User: The target is caspase-1-A-like, from Acipenseroidei.

Target sequence: MYLFSHAVFFSVCRSSQPPVQRLMAMRKDFIEGVNVSVIGSLLDDLLQIRVLNDSEVEAVKQGETCTSAKARNLIDMVRKKGSEASKALLSKLEKRDPMFYKSLETV

Starting antibody Fv, each chain numbered sequentially: VH: EVQLQESGPSLVKPSQTLSLTCSVTGVSVTIYALNWIRKFPGNKFEYMGYIGFSGSTKYNPSLKSRISFTRDTSKNQFYLKLNSVTTEDTATYYCAILRKGIWGAGTTVTVSS VL: DVVMTQSPVSLPVSLGDQASISCRSSQSLLFSNGKNLLHWFLQKPGQSPKLLIYKASNRASGVPDRFSGSGSGTDFTFKISRVEAEDLGVYFCFQTLNNPITFGGGTKLEIK

Modelled complex:
Amino acid sequence: MYLFSHAVFFSVCRSSQPPVQRLMAMRKDFIEGVNVSVIGSLLDDLLQIRVLNDSEVEAVKQGETCTSAKARNLIDMVRKKGSEASKALLSKLEKRDPMFYKSLETV
Amino acid sequence: EVQLQESGPSLVKPSQTLSLTCSVTGVSVTIYALNWIRKFPGNKFEYMGYIGFSGSTKYNPSLKSRISFTRDTSKNQFYLKLNSVTTEDTATYYCAILRKGIWGAGTTVTVSS
Amino acid sequence: DVVMTQSPVSLPVSLGDQASISCRSSQSLLFSNGKNLLHWFLQKPGQSPKLLIYKASNRASGVPDRFSGSGSGTDFTFKISRVEAEDLGVYFCFQTLNNPITFGGGTKLEIK
Repeated sequence: MYLFSHAVFFSVCRSSQPPVQRLMAMRKDFIEGVNVSVIGSLLDDLLQIRVLNDSEVEAVKQGETCTSAKARNLIDMVRKKGSEASKALLSKLEKRDPMFYKSLETV
Repeated sequence: EVQLQESGPSLVKPSQTLSLTCSVTGVSVTIYALNWIRKFPGNKFEYMGYIGFSGSTKYNPSLKSRISFTRDTSKNQFYLKLNSVTTEDTATYYCAILRKGIWGAGTTVTVSS
Repeated sequence: DVVMTQSPVSLPVSLGDQASISCRSSQSLLFSNGKNLLHWFLQKPGQSPKLLIYKASNRASGVPDRFSGSGSGTDFTFKISRVEAEDLGVYFCFQTLNNPITFGGGTKLEIK
């Protein structure tokens, strides 16, 4: 017996909070496009507002030598901290590099 | 799978307000920027503007005095209002997530008395 | 507004031919991160636009490698190495660097 199902069921999976989802949606382009000076500024901002501690800032600074590896570490660390941290990163990125932020938001 | 579908009237009289709905499935309307774009007869596309994932809007300056975008996160819908329409607003209207290359099927609106 | 000029307006081809479409912008589309914010899509009759190339030279997901894009600044080219029947339709370029986003006038790819 074959069940008729012609509706596309989108099961309601509890999705992560919107700021976390937005960081995930932009992750590839952030890693590929952010410059190293902006990463430094973001680390300073996130440290000042206590989203990151000194050990976490040093982990990004002293991780891989290339910019993309630093960017990956930063965005992944912040999104894993949850909604408020993710919202803070988005806010600080918009202030530090508004044209890049706009490019992540639109295309 | 993310899908977009436009709906609204197919015929609007000059001087009225055109109201269109973009129904979004597969993703929340708050995750990607959502765009309205229209195609005139003769293969001419015109960008109308977007609502960013933060809720901020940006419009084509040529339409700024007549246009507004809103969204309803509980219905997962994105809306267009275009005031004071003329026959020059006759077009097929699309909503899109341009960043992902996802467009709705489009809805054709004719402005005629 | 940034003016986008496509040529030719109509491009008749035989199946298997190479096709080449030009798009010129009135301003540079080179963004500060080194990317050109120039993109290409196809619209077939009665269908939604389908993104093919983004940021001048990157193929969108699921787009065959016979499609390619190149160029920088103000001068961009879209190519199909071997035209197939499913490639017929109208091709458009568009730019996302400047508001408003603007589109080329289209190039109709059709069989001789």

Expert: All structures and outcomes here are computed predictions, untested by experiment.

User: Heavy G52 only grazes target E105. Is the G52→D variant predicted to bind better, worse, or the same as the parent sequence?

Expert: Worse. No reliable pose emerges. Aspartate adds bulk and negative charge beside a glutamate, so crowding or repulsion may be responsible.

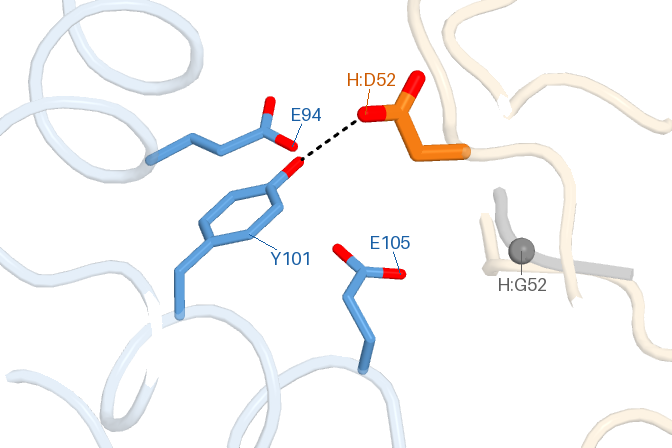
Heavy G52→D with target E94, Y101 and E105; old side chains are gray, new ones orange and target residues blue. Throughout, dashed lines are the polar contacts of just the one model drawn; the text counts only contacts that most of the models share.

User: Heavy Y32 rests against target A25. Evaluate heavy Y32→M with G52→H: better predicted binder, worse, or equivalent?

Expert: A much worse predicted binder, with no dependable pose. Position 52 may lack room for a side chain, but the two mutations cannot be judged separately.

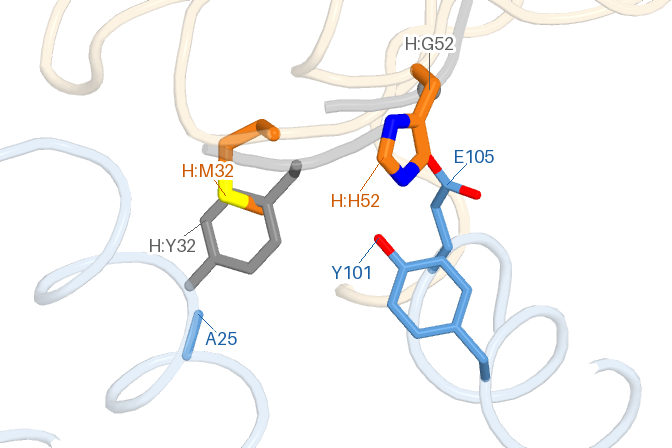
Heavy Y32→M and G52→H with target A25, Y101 and E105.

User: Heavy I31 lies against target P18, Q21 and R22. Predict the direction in which I31→F shifts affinity.

Expert: Sharply downward in the prediction, and the pose becomes uncertain. A rigid ring may fit this helix surface less well than compact isoleucine.

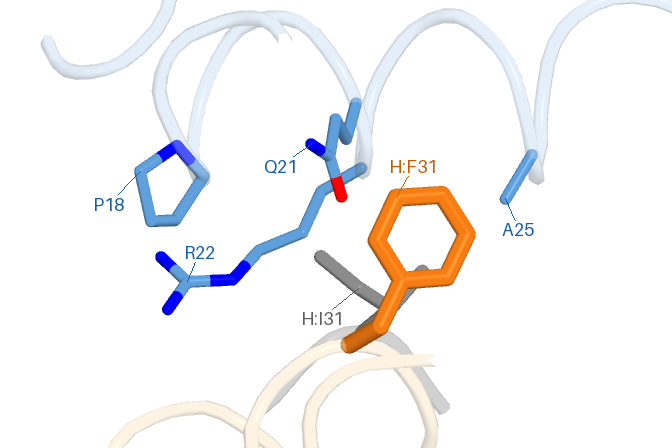
Heavy I31→F with target P18, Q21, R22 and A25.

User: Heavy T30 has a backbone hydrogen bond with target R22. Is heavy T30→Y with I31→T predicted to improve on the parent sequence?

Expert: No, a step backward, again without a trustworthy pose. Threonine offers less nonpolar surface than isoleucine and tyrosine adds bulk; either could matter.

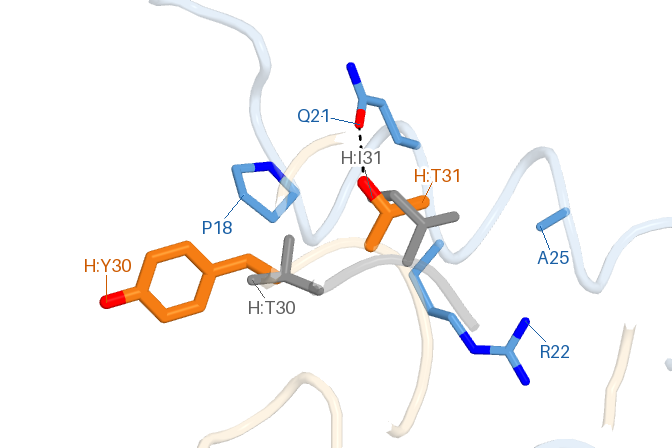
Heavy T30→Y and I31→T with target P18, Q21, R22 and A25.

User: Heavy R99, in CDR-H3, forms a salt bridge with target D29, bonds to the L104 backbone and contacts L104 and V107. Would ordering R99→L give me a better binder?

Expert: No, a worse one is expected, and its placement is unclear. Leucine can supply neither the charge nor the side-chain hydrogen bonds, which probably explains the decline.

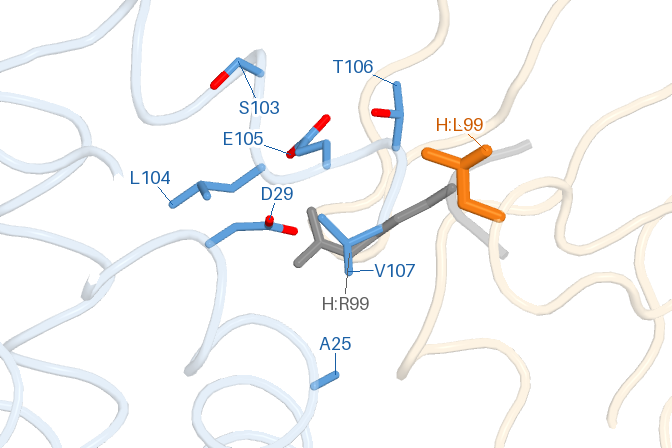
Heavy R99→L with target D29, L104 and V107.

User: Light N33, in CDR-L1, just brushes target G33. Is N33→R predicted to be better, worse, or the same?

Expert: Better, and it becomes the parent sequence. Arginine hydrogen-bonds to target S68 and the backbone of I31, E32 and V34, while lying against E32, G33, V34 and T67. Light S32 also gains bonds to target G33 and N35. Arginine's reach and multiple donors likely suit the backbone carbonyls exposed where this helix ends.

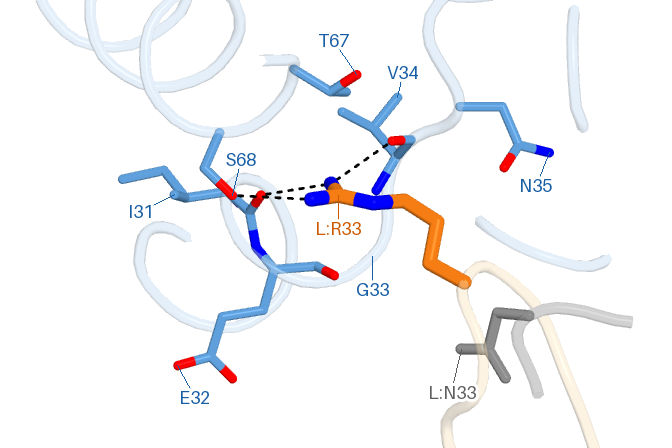
Light N33→R with target I31, E32, G33, V34, T67 and S68.

User: Evaluate heavy Y32→W, at the tyrosine touching target A25: better, worse, or equivalent?

Expert: Far worse by prediction, with no settled pose. The larger ring system may not fit against the helix.

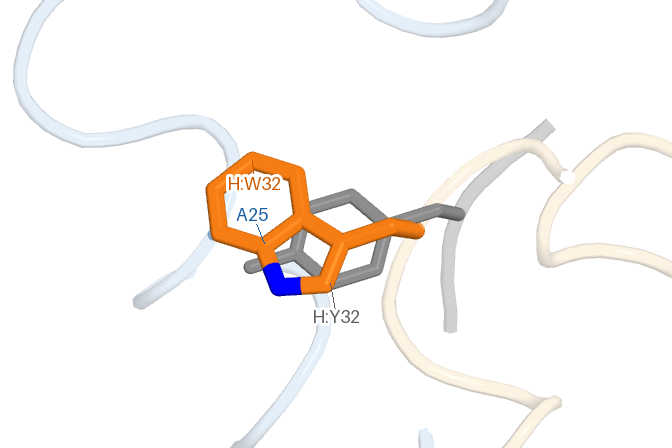
Heavy Y32→W with target A25.

User: Heavy T30 has its backbone bond with target R22, and light S32 bonds to target G33 and N35. Which way does heavy T30→I with light S32→Q shift affinity?

Expert: Upward; predicted affinity rises, and both carry forward. Heavy I30 keeps the R22 bond and adds packing on target P18. Light Q32 keeps the G33 bond, gives up the N35 bond and reaches target F100. Heavy F53 also gains a backbone bond with target R22. Either mutation's added packing could help.

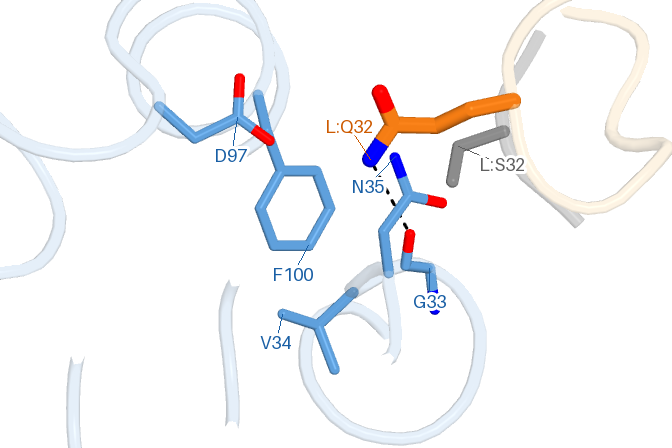
Light S32→Q with target G33, N35, D97 and F100.

User: Light N98, in CDR-L3, has no lasting target contact. Is N98→H predicted to be an improvement?

Expert: No, roughly equal, so the parent sequence stays. Histidine only skims target K102, apparently too little to matter.

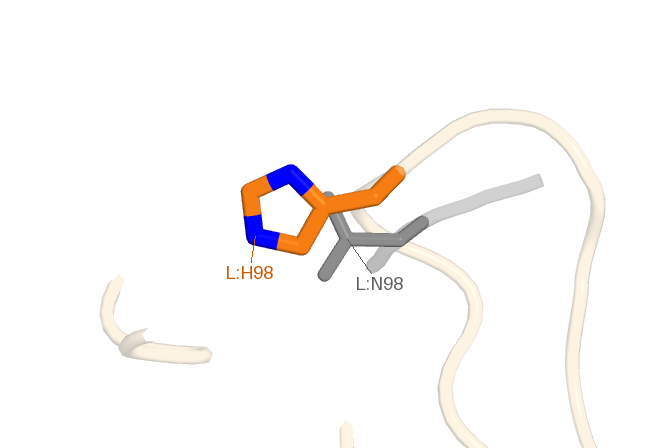
Light N98→H, with no target residue near enough to draw.

User: Heavy R99 pairs with target D29 and bonds to the S103 and L104 backbone; light R33 holds the helix end around target G33. Would ordering heavy R99→K with light R33→N give me a better binder?

Expert: No, a much worse one is predicted. Lysine retains the D29 bridge and L104 bond, but asparagine hardly reaches G33. The pose moves, light F31 and Q32 lose target F100, and Q32 loses its G33 bond, while light I101 picks up target V107. Undoing the earlier gain at light 33 probably contributes, leaving lysine's own effect unknown.

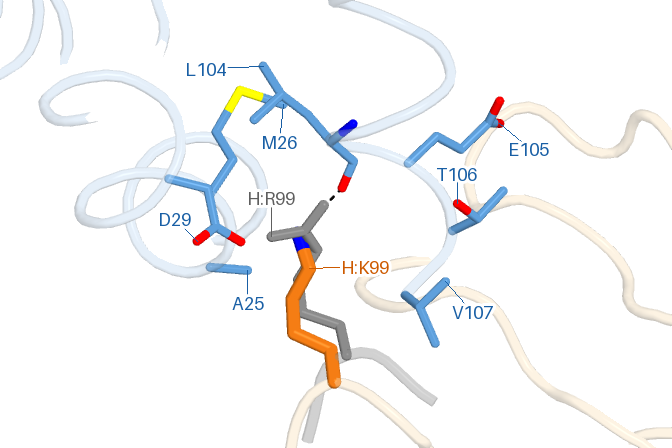
Heavy R99→K with target D29, L104 and V107.

User: Neither heavy K58 nor light L37 now touches the target consistently. Is heavy K58→R with light L37→M predicted to be better, worse, or the same?

Expert: Better, and both join the parent sequence. Light M37 makes no steady contact, and heavy R58 sits near the like-charged target K102, so the contacts do not explain the gain.

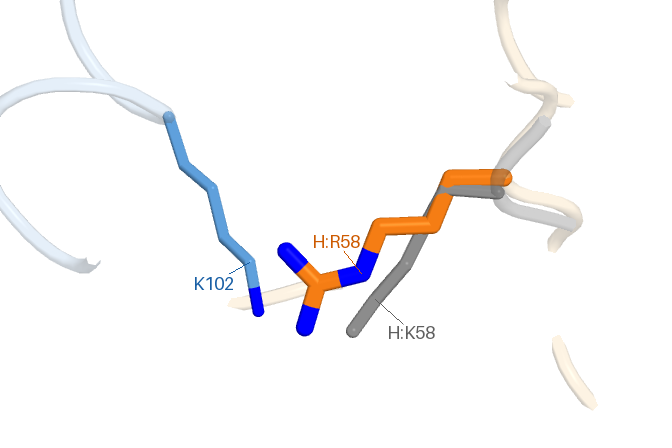
Heavy K58→R with target K102.

User: Heavy R99 now bridges to target D29 and bonds to the backbone of S103, L104 and V107. Evaluate R99→Y: better, worse, or equivalent?

Expert: A worse predicted binder. Tyrosine touches V107 and bonds to the target A25 backbone, but the salt bridge and former bonds disappear. As with leucine, the missing positive charge is a likely cause.

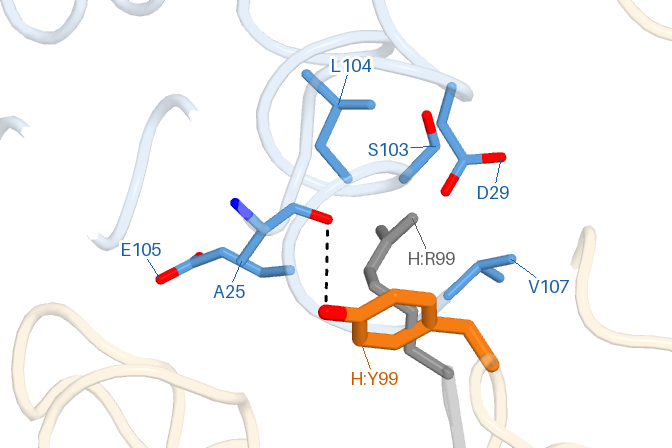
Heavy R99→Y with target A25, D29, L104 and V107.

User: Heavy S54 hydrogen-bonds to target E105. Light Q32 now bonds to target G33 and D97 and contacts N35 and F100. Predict how heavy S54→G with light Q32→A shifts affinity.

Expert: Steeply downward in the prediction. Glycine merely grazes target R22 and E105, alanine scarcely meets G33, and light F31 loses target M99. Both mutations remove hydrogen bonds, so they may share the cost.

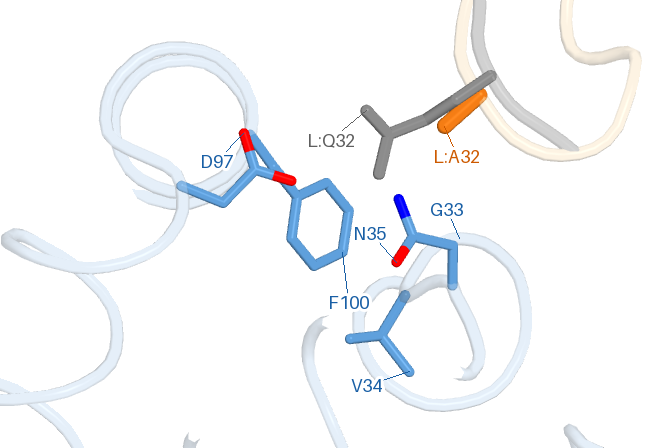
Light Q32→A with target G33, N35, D97 and F100.

User: Heavy N35 brushes target T106. Heavy F53 nestles among target R22, M26, L90, Y101 and E105, with backbone bonds to R22 and E105. Is heavy N35→R with F53→Y predicted to be an improvement?

Expert: No, a large step backward. Arginine gains packing and a hydrogen bond at T106, but tyrosine keeps only its packing on R22 and E105. Heavy I30 loses its R22 bond and heavy I31 loses target P18. A hydroxyl may suit this largely nonpolar pocket poorly, though arginine could also displace the loops.

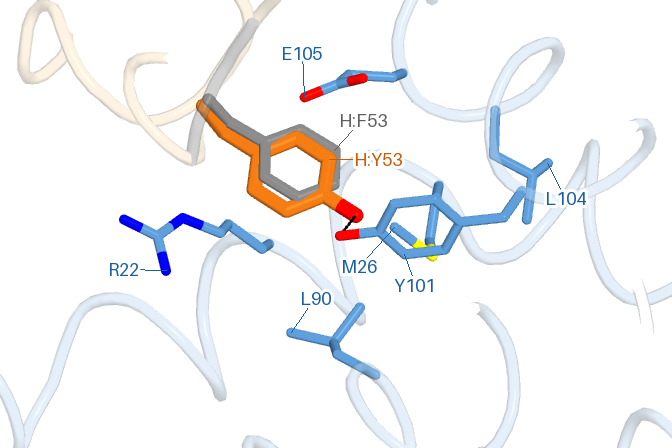
Heavy F53→Y with target R22, M26, L90, Y101 and E105.

User: Heavy Y50 leans on target T106. Would ordering Y50→T give me a better binder?

Expert: Yes, a better one is predicted, and it becomes the parent sequence. Threonine hardly touches T106, heavy F53 loses target L90, and heavy R58 sheds its like-charge pairing with target K102. Removing the ring may let R58 settle more favorably, though that is uncertain.

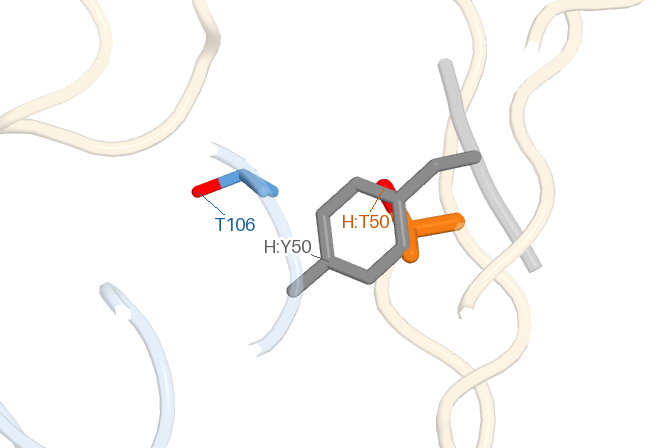
Heavy Y50→T with target T106.

User: Heavy I31 now contacts target P18 and Q21. Is I31→W predicted to be better, worse, or the same?

Expert: Much worse. Tryptophan keeps Q21 but loses P18, although heavy R99 gains a bond to the target A25 backbone. As with phenylalanine, the ring is probably too bulky.

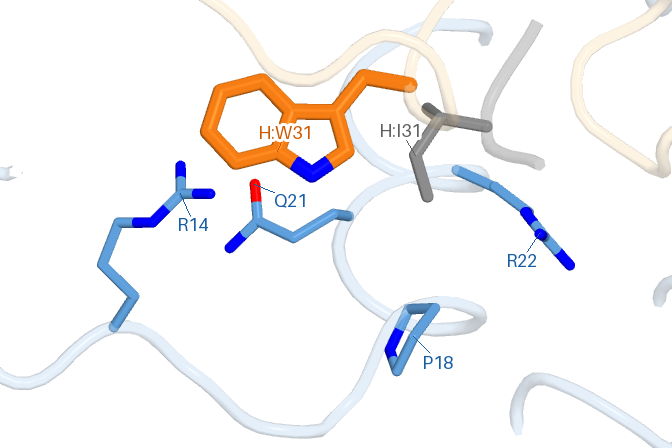
Heavy I31→W with target P18, Q21 and R22.

User: Which design is best overall, and what does this target want?

Expert: The best carries heavy T30→I, Y50→T and K58→R with light S32→Q, N33→R and L37→M. It is predicted to bind far better than the start, with a confidently modelled interface.

Final sequence: VH: EVQLQESGPSLVKPSQTLSLTCSVTGVSVIIYALNWIRKFPGNKFEYMGTIGFSGSTRYNPSLKSRISFTRDTSKNQFYLKLNSVTTEDTATYYCAILRKGIWGAGTTVTVSS VL: DVVMTQSPVSLPVSLGDQASISCRSSQSLLFQRGKNMLHWFLQKPGQSPKLLIYKASNRASGVPDRFSGSGSGTDFTFKISRVEAEDLGVYFCFQTLNNPITFGGGTKLEIK

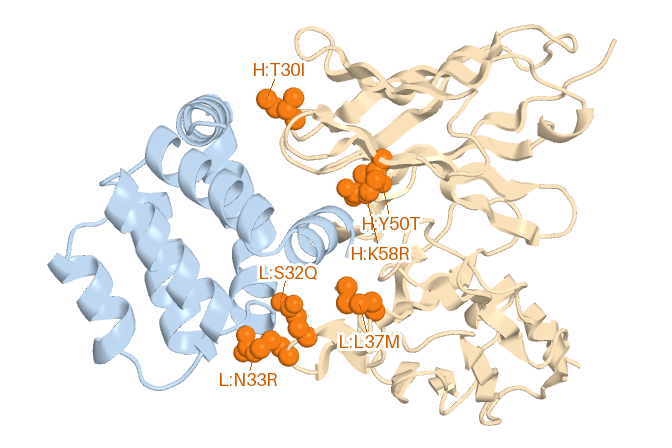
The whole final complex, with the target pale blue, the binder pale orange and side chains that differ from the start as orange spheres.

The predictions favor arginine at light 33 for the backbone of target I31, E32 and V34, and at heavy 99 for target D29 and the L104 backbone. Light K35 and K55 add salt bridges to target E32 and D29, and heavy R58 ends up paired with target E105. Light Q32 supplies a long polar side chain for target G33 and D97.

For packing, they favor isoleucines at heavy 30 and 31 against target P18, tyrosine at heavy 32 on target A25, and phenylalanines at heavy 53, by target M26 and Y101, and light 31, on target M99 and F100. Heavy 50 does better with threonine than tyrosine, and heavy 52 is best left as glycine.

They disfavor aromatics at heavy 31, tryptophan at heavy 32, aspartate at heavy 52 beside target E105, and uncharged replacements at heavy 99. Shortening heavy S54 and light Q32, or pairing heavy N35→R with F53→Y, also looks costly, though those mutations are assessed only in pairs.